The target is Carrier domain-containing protein.

Target sequence: MSKETFLANFLSVTDFQNPVEVTMDTLLKDLPEWDSLAALGVIIMFDTEYGQTITGDDLSKAKSVGDLYQMLRH

Starting antibody, numbered sequentially along each chain: VH: QVQLQESGAELVRPGASVKLSCKASGYFFIRKYMNWVKQRPGQGLEWIGNINPRDGDINYNQKFKDKATLTVDKSSNTAYIQLSSPTSEDSAVYYCTRLFAQIIYWGQGTTLTVSA VL: DIQLTQSPALMSASPGEKVTMTCSASSSVKPLYWYQQKPRSSPKPWIYLTSKLASGVPARFSGSGSGTSYSLTISSMEAEDAATYYCQQYDVQQTTFGGGTKLELK

Structure prediction before any mutation:
């Protein structure tokens, strides 16, 4: 699963109003528009794009975008 | 894919109000502001303002606050710009633009000519 | 309000020359966008997020910068690169364009 595709999907589902550069090292807390709606978008992304159900508790353990990427399974 | 389709070219007399449209497609849920940009012949780009189709929230460039009125029809995913009391200074190409993910998409532009 | 000043307003370069143009902001901006525009055409997305090339943009182009100082560089001028280049800062409450740099083939 491509890291570039994951970053593109992440930015699509979080739908931030202002542009932001994101890498695997980017901390979620450092994203100015990171909020509960963005988190919900990520949960939906795992289901719709990757066929994987994750919970808010699973998400709360991630600190970086890379941590989210590492949650993918085959 | 995100697509922005603008209305056709307009020729108007001075003072005749005109309304240009920009329809977005390929993305049905709209949380993003639609921006309007003006370019006079041989001149640079000027941001006019934007409107959020979901709730109608508007930001204006102060220069255009008394010239332009931005509206939206969210059922058709269409944004509008209305120009009051057009003069030859309003003759320009008008673009709509929208941020999607990290890229700013542009409509094809609408040429407005205000006859002398 | 943020002002963007592009320099130079007009420049020329021969094929093969390195080209660098700048976009200066009155206060810190992040990120910056660049557009290429040819006569009778709409602006084309060229560089986004300061340094990323838009689809179809040749690898000879690069963007860099931070804070108030940004640049667009062409490592080796080609005839097709003659155009006007605009920088843009994007903020949902206020977006600003630079005045443009016209690049001509010498």
């Amino acid at each position: 699963m491509s890291k570039e595709t994951f970053l593109a999907n992440f930015l699509s589902v979080t739908d931030f109003q202002n542009p932001v550069e994101v890498t695997m090292d980017t901390l979620l807390k450092d994203l100015p528009e990171w909020d509960s709606l963005a988190a919900l978008g990520v949960i939906i992304m795992f289901d719709t794009e990757y066929g994987q159900t994750i919970t808010g508790d699973d998400l709360s353990k991630a600190k970086s975008v890379g941590d989210l990427y590492q949650m993918l399974r085959h | 894919q995100v697509q922005l389709q603008e209305s056709g070219a307009e020729l108007v007399r001075p003072g005749a109000s005109v309304k240009l449209s920009c329809k977005a497609s390929g993305y049905f849920f709209i949380r993003k502001y639609m921006n309007w940009v003006k370019q006079r012949p041989g001149q640079g780009l000027e941001w006019i303002g934007n409107i959020n189709p979901r709730d109608g929230d508007i930001n204006y460039n102060q220069k255009f606050k008394d010239k332009a009125t931005l509206t939206v029809d969210k059922s058709s995913n269409t944004a509008y710009i209305q120009l009051s009391s057009p003069t030859s200074e309003d003759s320009a190409v008008y673009y709509c633009t929208r941020l999607f993910a990290q890229i700013i998409y542009w409509g094809q532009g609408t040429t407005l000519t205000v006859s002398a | 309000d943020i002002q963007l000043t592009q320099s130079p307003a007009l420049m020329s370069a021969s094929p093969g020359e390195k080209v660098t143009m700048t976009c200066s902001a009155s206060s810190s901006v992040k990120p910056l966008y660049w557009y290429q525009q040819k006569p009778r055409s709409s602006p084309k997305p060229w560089i986004y997020l300061t340094s990323k090339l838009a689809s179809g943009v040749p690898a000879r182009f690069s963007g860099s910068g931070s804070g108030t100082s940004y640049s667009l560089t062409i490592s080796s001028m080609e005839a097709e690169d003659a155009a006007t280049y605009y920088c843009q800062q994007y903020d949902v409450q206020q977006t600003t364009f630079g005045g443009g740099t016209k690049l001509e083939l010498k």

All structures here are modeled, so every effect on binding is a prediction, not a measurement.

Problem: Heavy-chain L99 packs against target N18 and P19, and light-chain Y90 against P19. What happens with L99A and Y90L together?

Solution: The pair is computed to be strongly unfavorable, with no reliable bound structure. Shrinking both side chains probably leaves P19 poorly enclosed, though their effects cannot be separated.

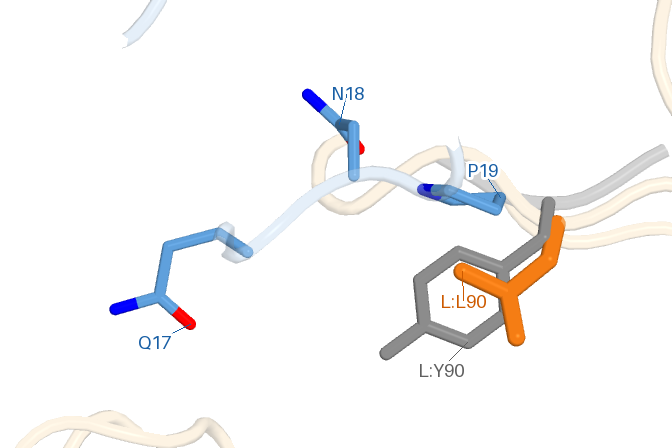
Light-chain Y90L near target Q17, N18 and P19, with the old side chain gray, the new one orange and the target blue. Each close-up shows one of several predicted models, with close polar atoms joined by dashes; the text counts only contacts that most of the models share.

Problem: Light-chain K52 only grazes target E21. What does K52H do?

Solution: It is computed to be about neutral and is not kept. Histidine hydrogen-bonds to E21, perhaps just offsetting the loss of lysine's attraction to that acid.

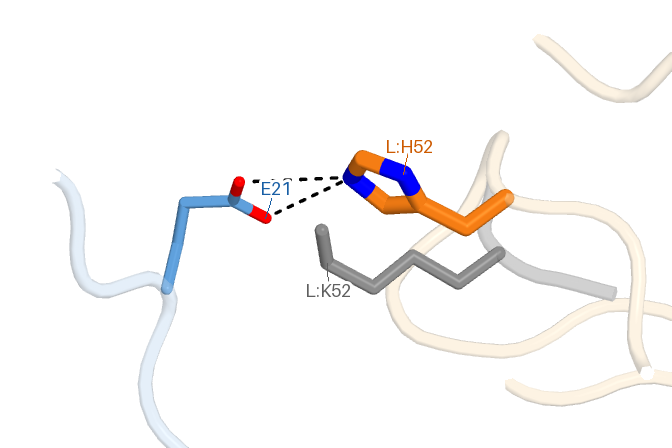
Light-chain K52H beside target E21.

Problem: Heavy-chain R31 hydrogen-bonds through its backbone to target Q17, heavy-chain L99 packs on N18 and P19, and light-chain L49 brushes P19 through E21. How do R31F, L99Y and L49D fare?

Solution: This variant is computed to be unfavorable. F31 keeps the backbone bond and Y99 additionally reaches Q17, but D49 makes no lasting contact, and heavy-chain Q102 loses its bond to the target V20 backbone. Repulsion between D49 and target E21 may contribute.

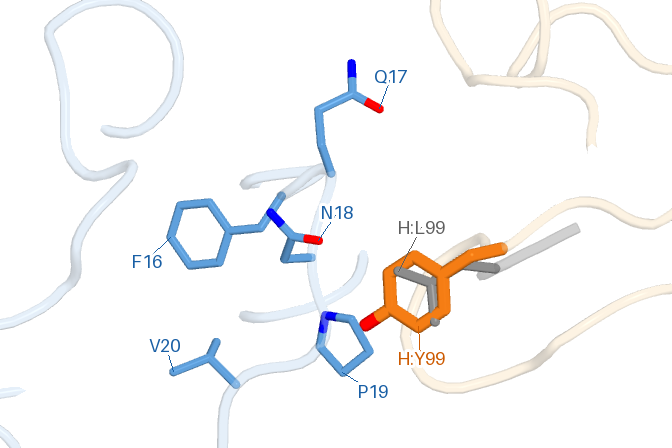
Heavy-chain L99Y beside target F16 through V20.

Problem: Heavy-chain K32 packs and forms a salt bridge with target D15, and hydrogen-bonds to the F16 backbone. What follows from K32Y?

Solution: Alone, it is computed to be highly unfavorable, and no dependable complex emerges. Tyrosine cannot supply the salt bridge, which suggests lysine anchors this site.

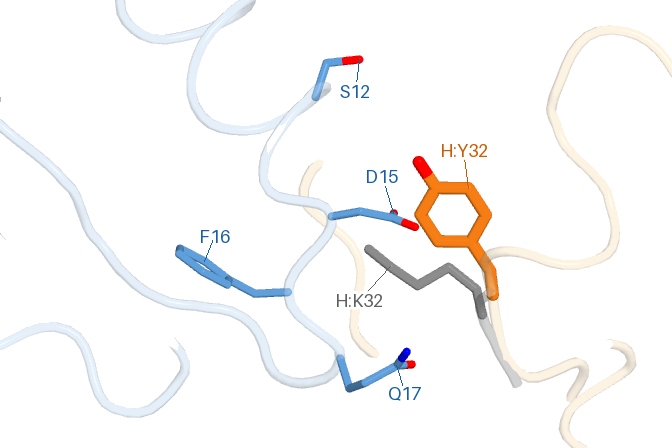
Heavy-chain K32Y laid onto the earlier pose, near target S12 and D15 through Q17.

Problem: Heavy-chain F100 skims target S12, while light-chain P31 and Y90 pack on P19. What about F100R, P31Q and Y90R?

Solution: The trio is computed to be strongly unfavorable, leaving the binding position uncertain. Polar and charged replacements may suit the nonpolar ring of P19 poorly, but no single mutation can be blamed.

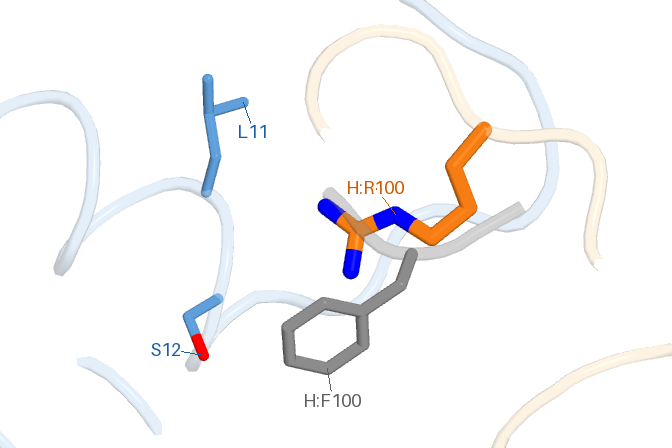
Heavy-chain F100R laid onto the earlier pose, near target L11 and S12.

Problem: Heavy-chain Y33 packs on target Q17, and light-chain Y90 on P19. What comes of heavy-chain Y33K with Y90W?

Solution: The combination is computed to be unfavorable. W90 still meets P19 and bonds to the Q17 backbone, while K33 bonds to Q17 through its own backbone. These bonds may not repay the lost tyrosine packing on Q17.

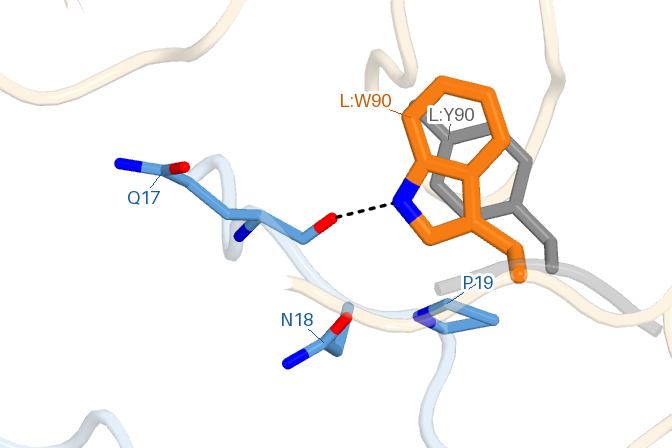
Light-chain Y90W beside target Q17, N18 and P19.

Problem: Heavy-chain L99 rests against target N18 and P19. What is the effect of L99D alone?

Solution: The effect is computed to be severely unfavorable, with no trustworthy bound arrangement. Aspartate probably pays a high price to shed water where leucine provided nonpolar packing.

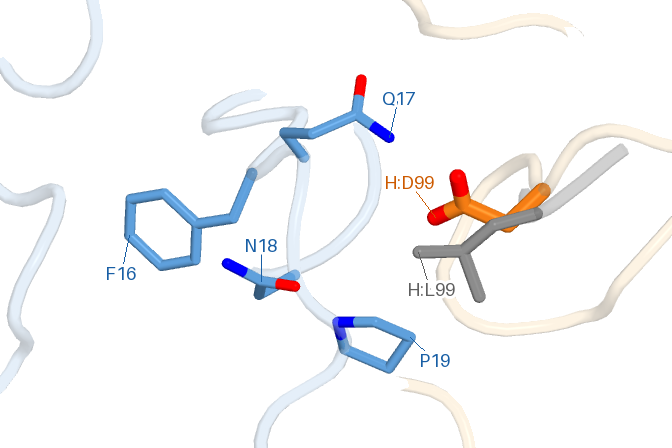
Heavy-chain L99D beside target F16 through P19.

Problem: Heavy-chain Y27 has no consistent target contact, and heavy-chain F100 lightly touches target S12. How do Y27S and F100H compare?

Solution: Together they are computed to be favorable, giving the best design so far. S27 stays clear of the target, and H100 just reaches D15. Heavy-chain R31 gains a bond to the D15 backbone, and heavy-chain Q102 and light-chain P31 gain packing on P19 and E21 respectively, although heavy-chain L99 loses its packing. Histidine may suit these polar surroundings, but neither mutation is isolated.

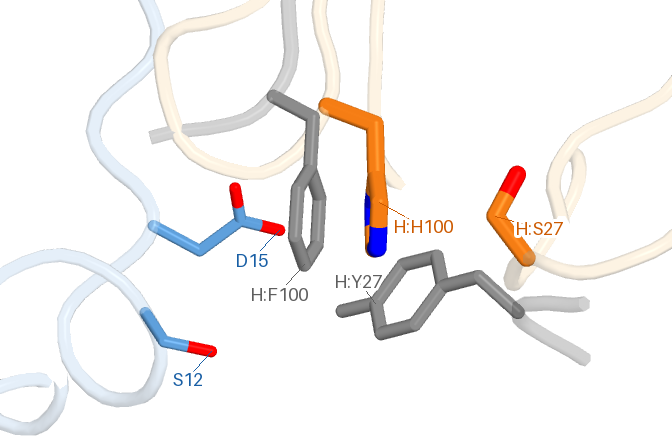
Heavy-chain F100H and Y27S, with target S12 and D15.

Problem: Light-chain P31 now packs on target P19 and E21, light-chain L49 on E21, and light-chain Y90 on P19. What do P31W, L49T and Y90Q bring?

Solution: They are computed to be unfavorable. W31 packs on P19 and V20 and bonds to the V20 backbone, but T49 loses contact and Q90 scarcely reaches P19. Heavy-chain K32 also trades its F16 backbone bond for one to D15. The lost packing may outweigh tryptophan's additions.

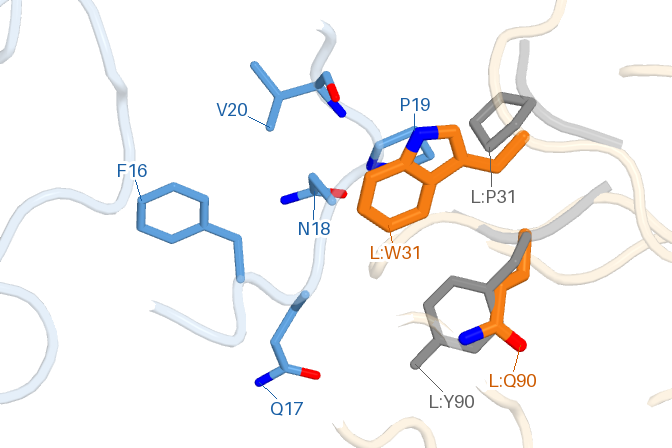
Light-chain P31W and Y90Q near target F16 through V20, with the old binder laid onto the new pose.

Problem: Heavy-chain K32 engages target D15 through Q17, light-chain Y90 packs on P19, and light-chain V92 packs on Q17 and N18, its backbone bonding to N18. What results from K32R, Y90R and V92H?

Solution: The result is computed to be strongly unfavorable, without a credible complex. Arginine preserves the charge at heavy-chain 32, so its shape or either light-chain mutation could be responsible.

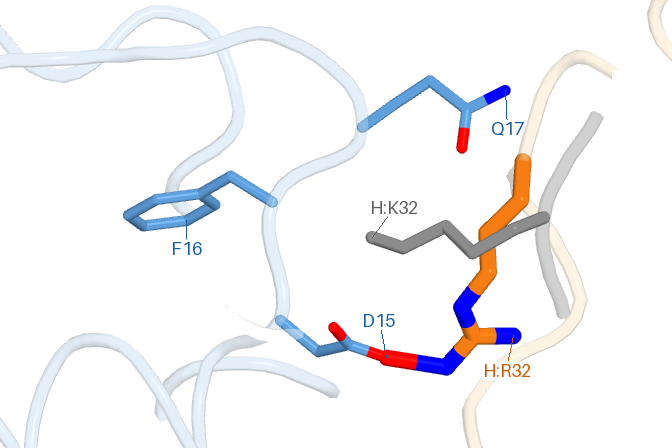
Heavy-chain K32R beside target D15, F16 and Q17.

Problem: Light-chain L49 packs on target E21, and light-chain V92 on Q17 and N18. How does L49K with V92S do?

Solution: This pairing is computed to be unfavorable. K49 retains E21 packing and bonds to the V20 backbone, while S92 swaps packing for another bond to N18. Heavy-chain R31 loses bonds to the T14 and D15 backbones. The new hydrogen bonds may merely replace ones made to water.

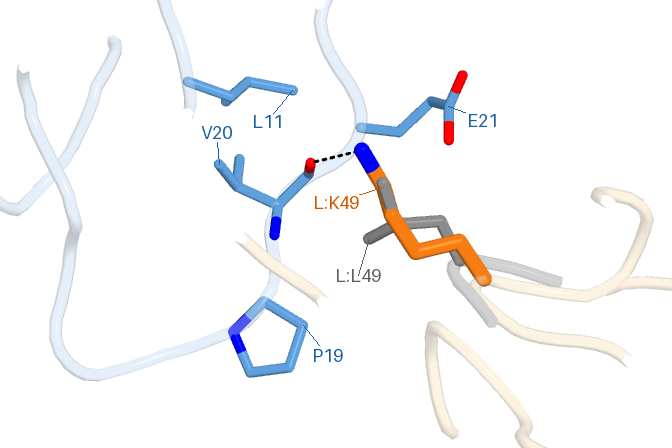
Light-chain L49K near target L11 and P19 through E21.

Problem: Light-chain L49 lies against target E21, and light-chain D91 grazes N18. What do L49M and D91E change?

Solution: They are computed to be essentially neutral and are not kept. Both preserve the old chemistry and contacts. Light-chain K30 gains a salt bridge with E21, while heavy-chain R31 loses its T14 backbone bond.

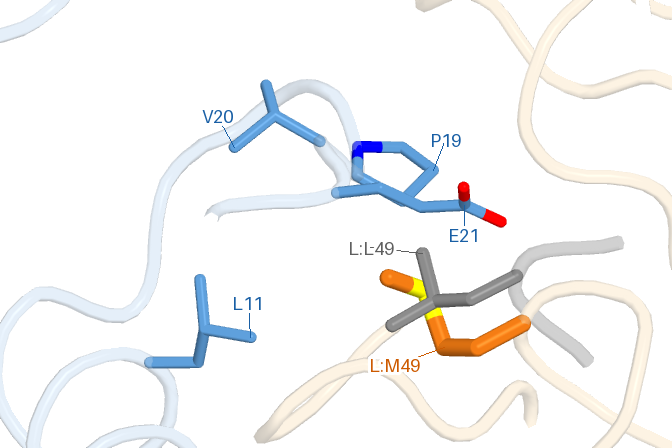
Light-chain L49M near target L11 and P19 through E21.

Problem: Heavy-chain Q102 packs on target L11 and P19 and hydrogen-bonds to the V20 backbone. What does Q102N do?

Solution: This mutation is computed to be favorable and joins the best design so far. N102 gives up L11 but retains P19 and V20. Heavy-chain L99 regains N18 and P19, and heavy-chain H100 bonds to D15, though some contacts with E21 and the D15 backbone disappear. The shorter amide may let its loop settle more closely.

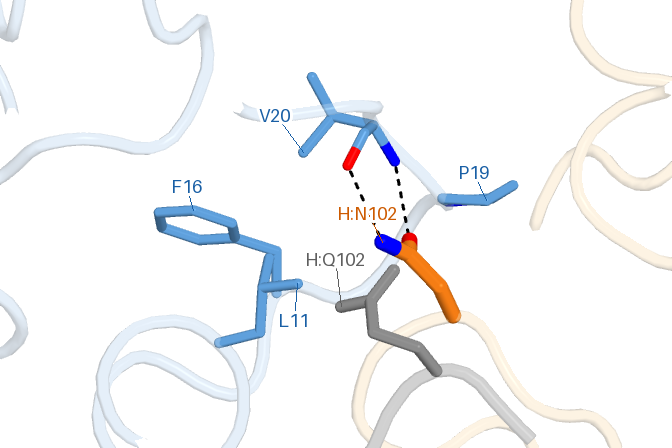
Heavy-chain Q102N near target L11, F16, P19 and V20.

Problem: Heavy-chain H100 now hydrogen-bonds to target S12 and D15 and packs on D15, whereas light-chain Q94 has no stable contact. What about H100Y with Q94S?

Solution: The variant is computed to be unfavorable. Y100 packs on both target residues but bonds to neither, and S94 remains uninvolved. The missing bonds are a plausible cause.

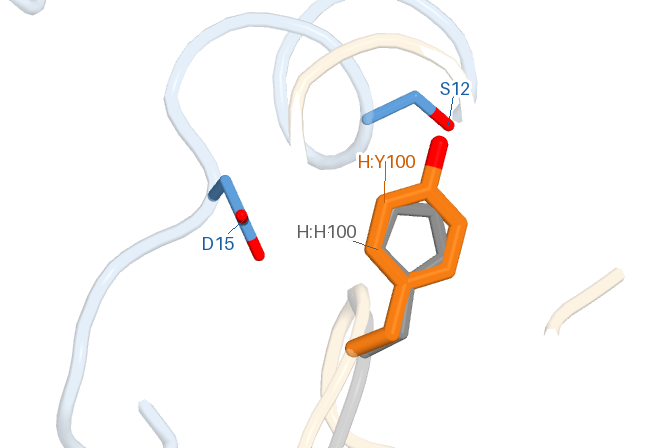
Heavy-chain H100Y beside target S12 and D15.

Problem: Heavy-chain H100 bonds to target S12 and D15, and light-chain Y33 packs on P19. How does H100Y fare alongside light-chain Y33M?

Solution: These mutations are computed to be unfavorable too. M33 keeps P19, and Y100 bonds to S12 but loses D15, while heavy-chain A101 loses target L11. Both H100Y variants lack the D15 bond, suggesting it matters, although neither tests the mutation alone.

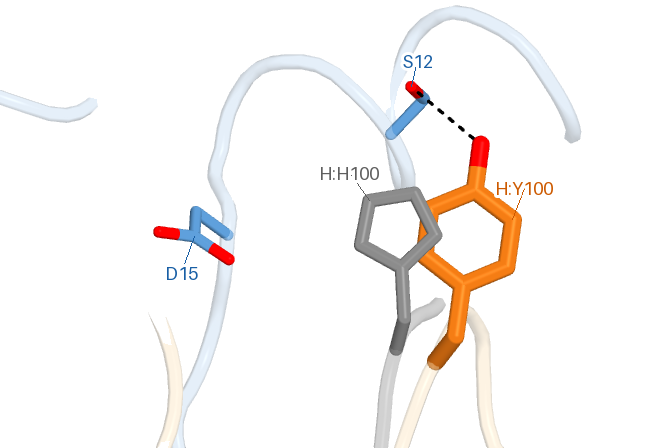
Heavy-chain H100Y with target S12 and D15.

Problem: Light-chain P31 packs on target P19, light-chain V92 packs on N18 and bonds to it through its backbone, and light-chain T95 makes no regular contact. What follows from P31S, V92F and T95Q?

Solution: The set is computed to be favorable and is kept. F92 preserves the backbone bond and packs on Q17, S31 only brushes P19, and Q95 stays uninvolved. Light-chain L49 regains E21 packing. The aromatic face against Q17 may help, but the credit belongs to the set.

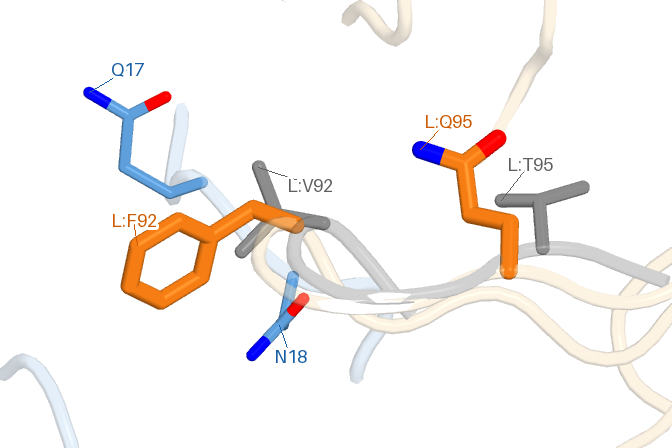
Light-chain V92F and T95Q, with target Q17 and N18.

This last variant is the best overall, carrying heavy-chain Y27S, F100H and Q102N and light-chain P31S, V92F and T95Q. It is computed to be far more favorable than the start, with a confidently modeled interface.

Final sequence: VH: QVQLQESGAELVRPGASVKLSCKASGSFFIRKYMNWVKQRPGQGLEWIGNINPRDGDINYNQKFKDKATLTVDKSSNTAYIQLSSPTSEDSAVYYCTRLHANIIYWGQGTTLTVSA VL: DIQLTQSPALMSASPGEKVTMTCSASSSVKSLYWYQQKPRSSPKPWIYLTSKLASGVPARFSGSGSGTSYSLTISSMEAEDAATYYCQQYDFQQQTFGGGTKLELK

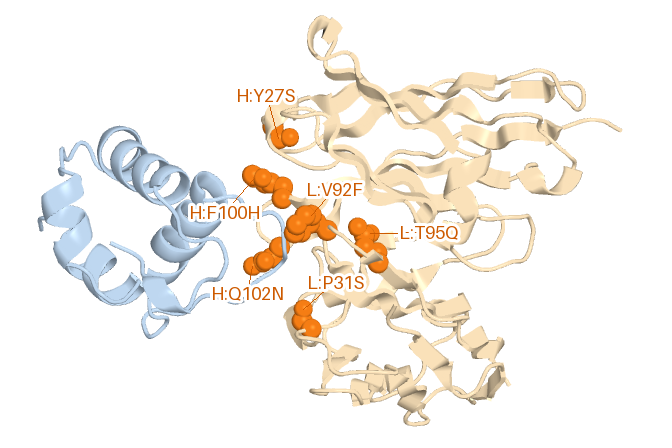
The final complex, with the target pale blue, the antibody pale orange and mutated side chains as orange spheres.

The predictions favor a binder that grips the target loop from D15 to E21. Target D15 is best met by lysine at heavy-chain 32 and histidine at heavy-chain 100. Around P19, they favor nonpolar and aromatic packing from heavy-chain L99 and light-chain Y33 and Y90. Q17 takes aromatic faces from heavy-chain Y33 and light-chain F92, and the V20 backbone suits a short amide at heavy-chain 102. Heavy-chain A101 covers target L11, while light-chain L49 and K52 meet E21.

The clearest things to avoid are tyrosine at heavy-chain 32 and aspartate at heavy-chain 99. Every variant replacing light-chain Y90 is also computed to be unfavorable, though always with other mutations present. Extra hydrogen bonds do not reliably improve predicted binding, especially when packing is given up for them.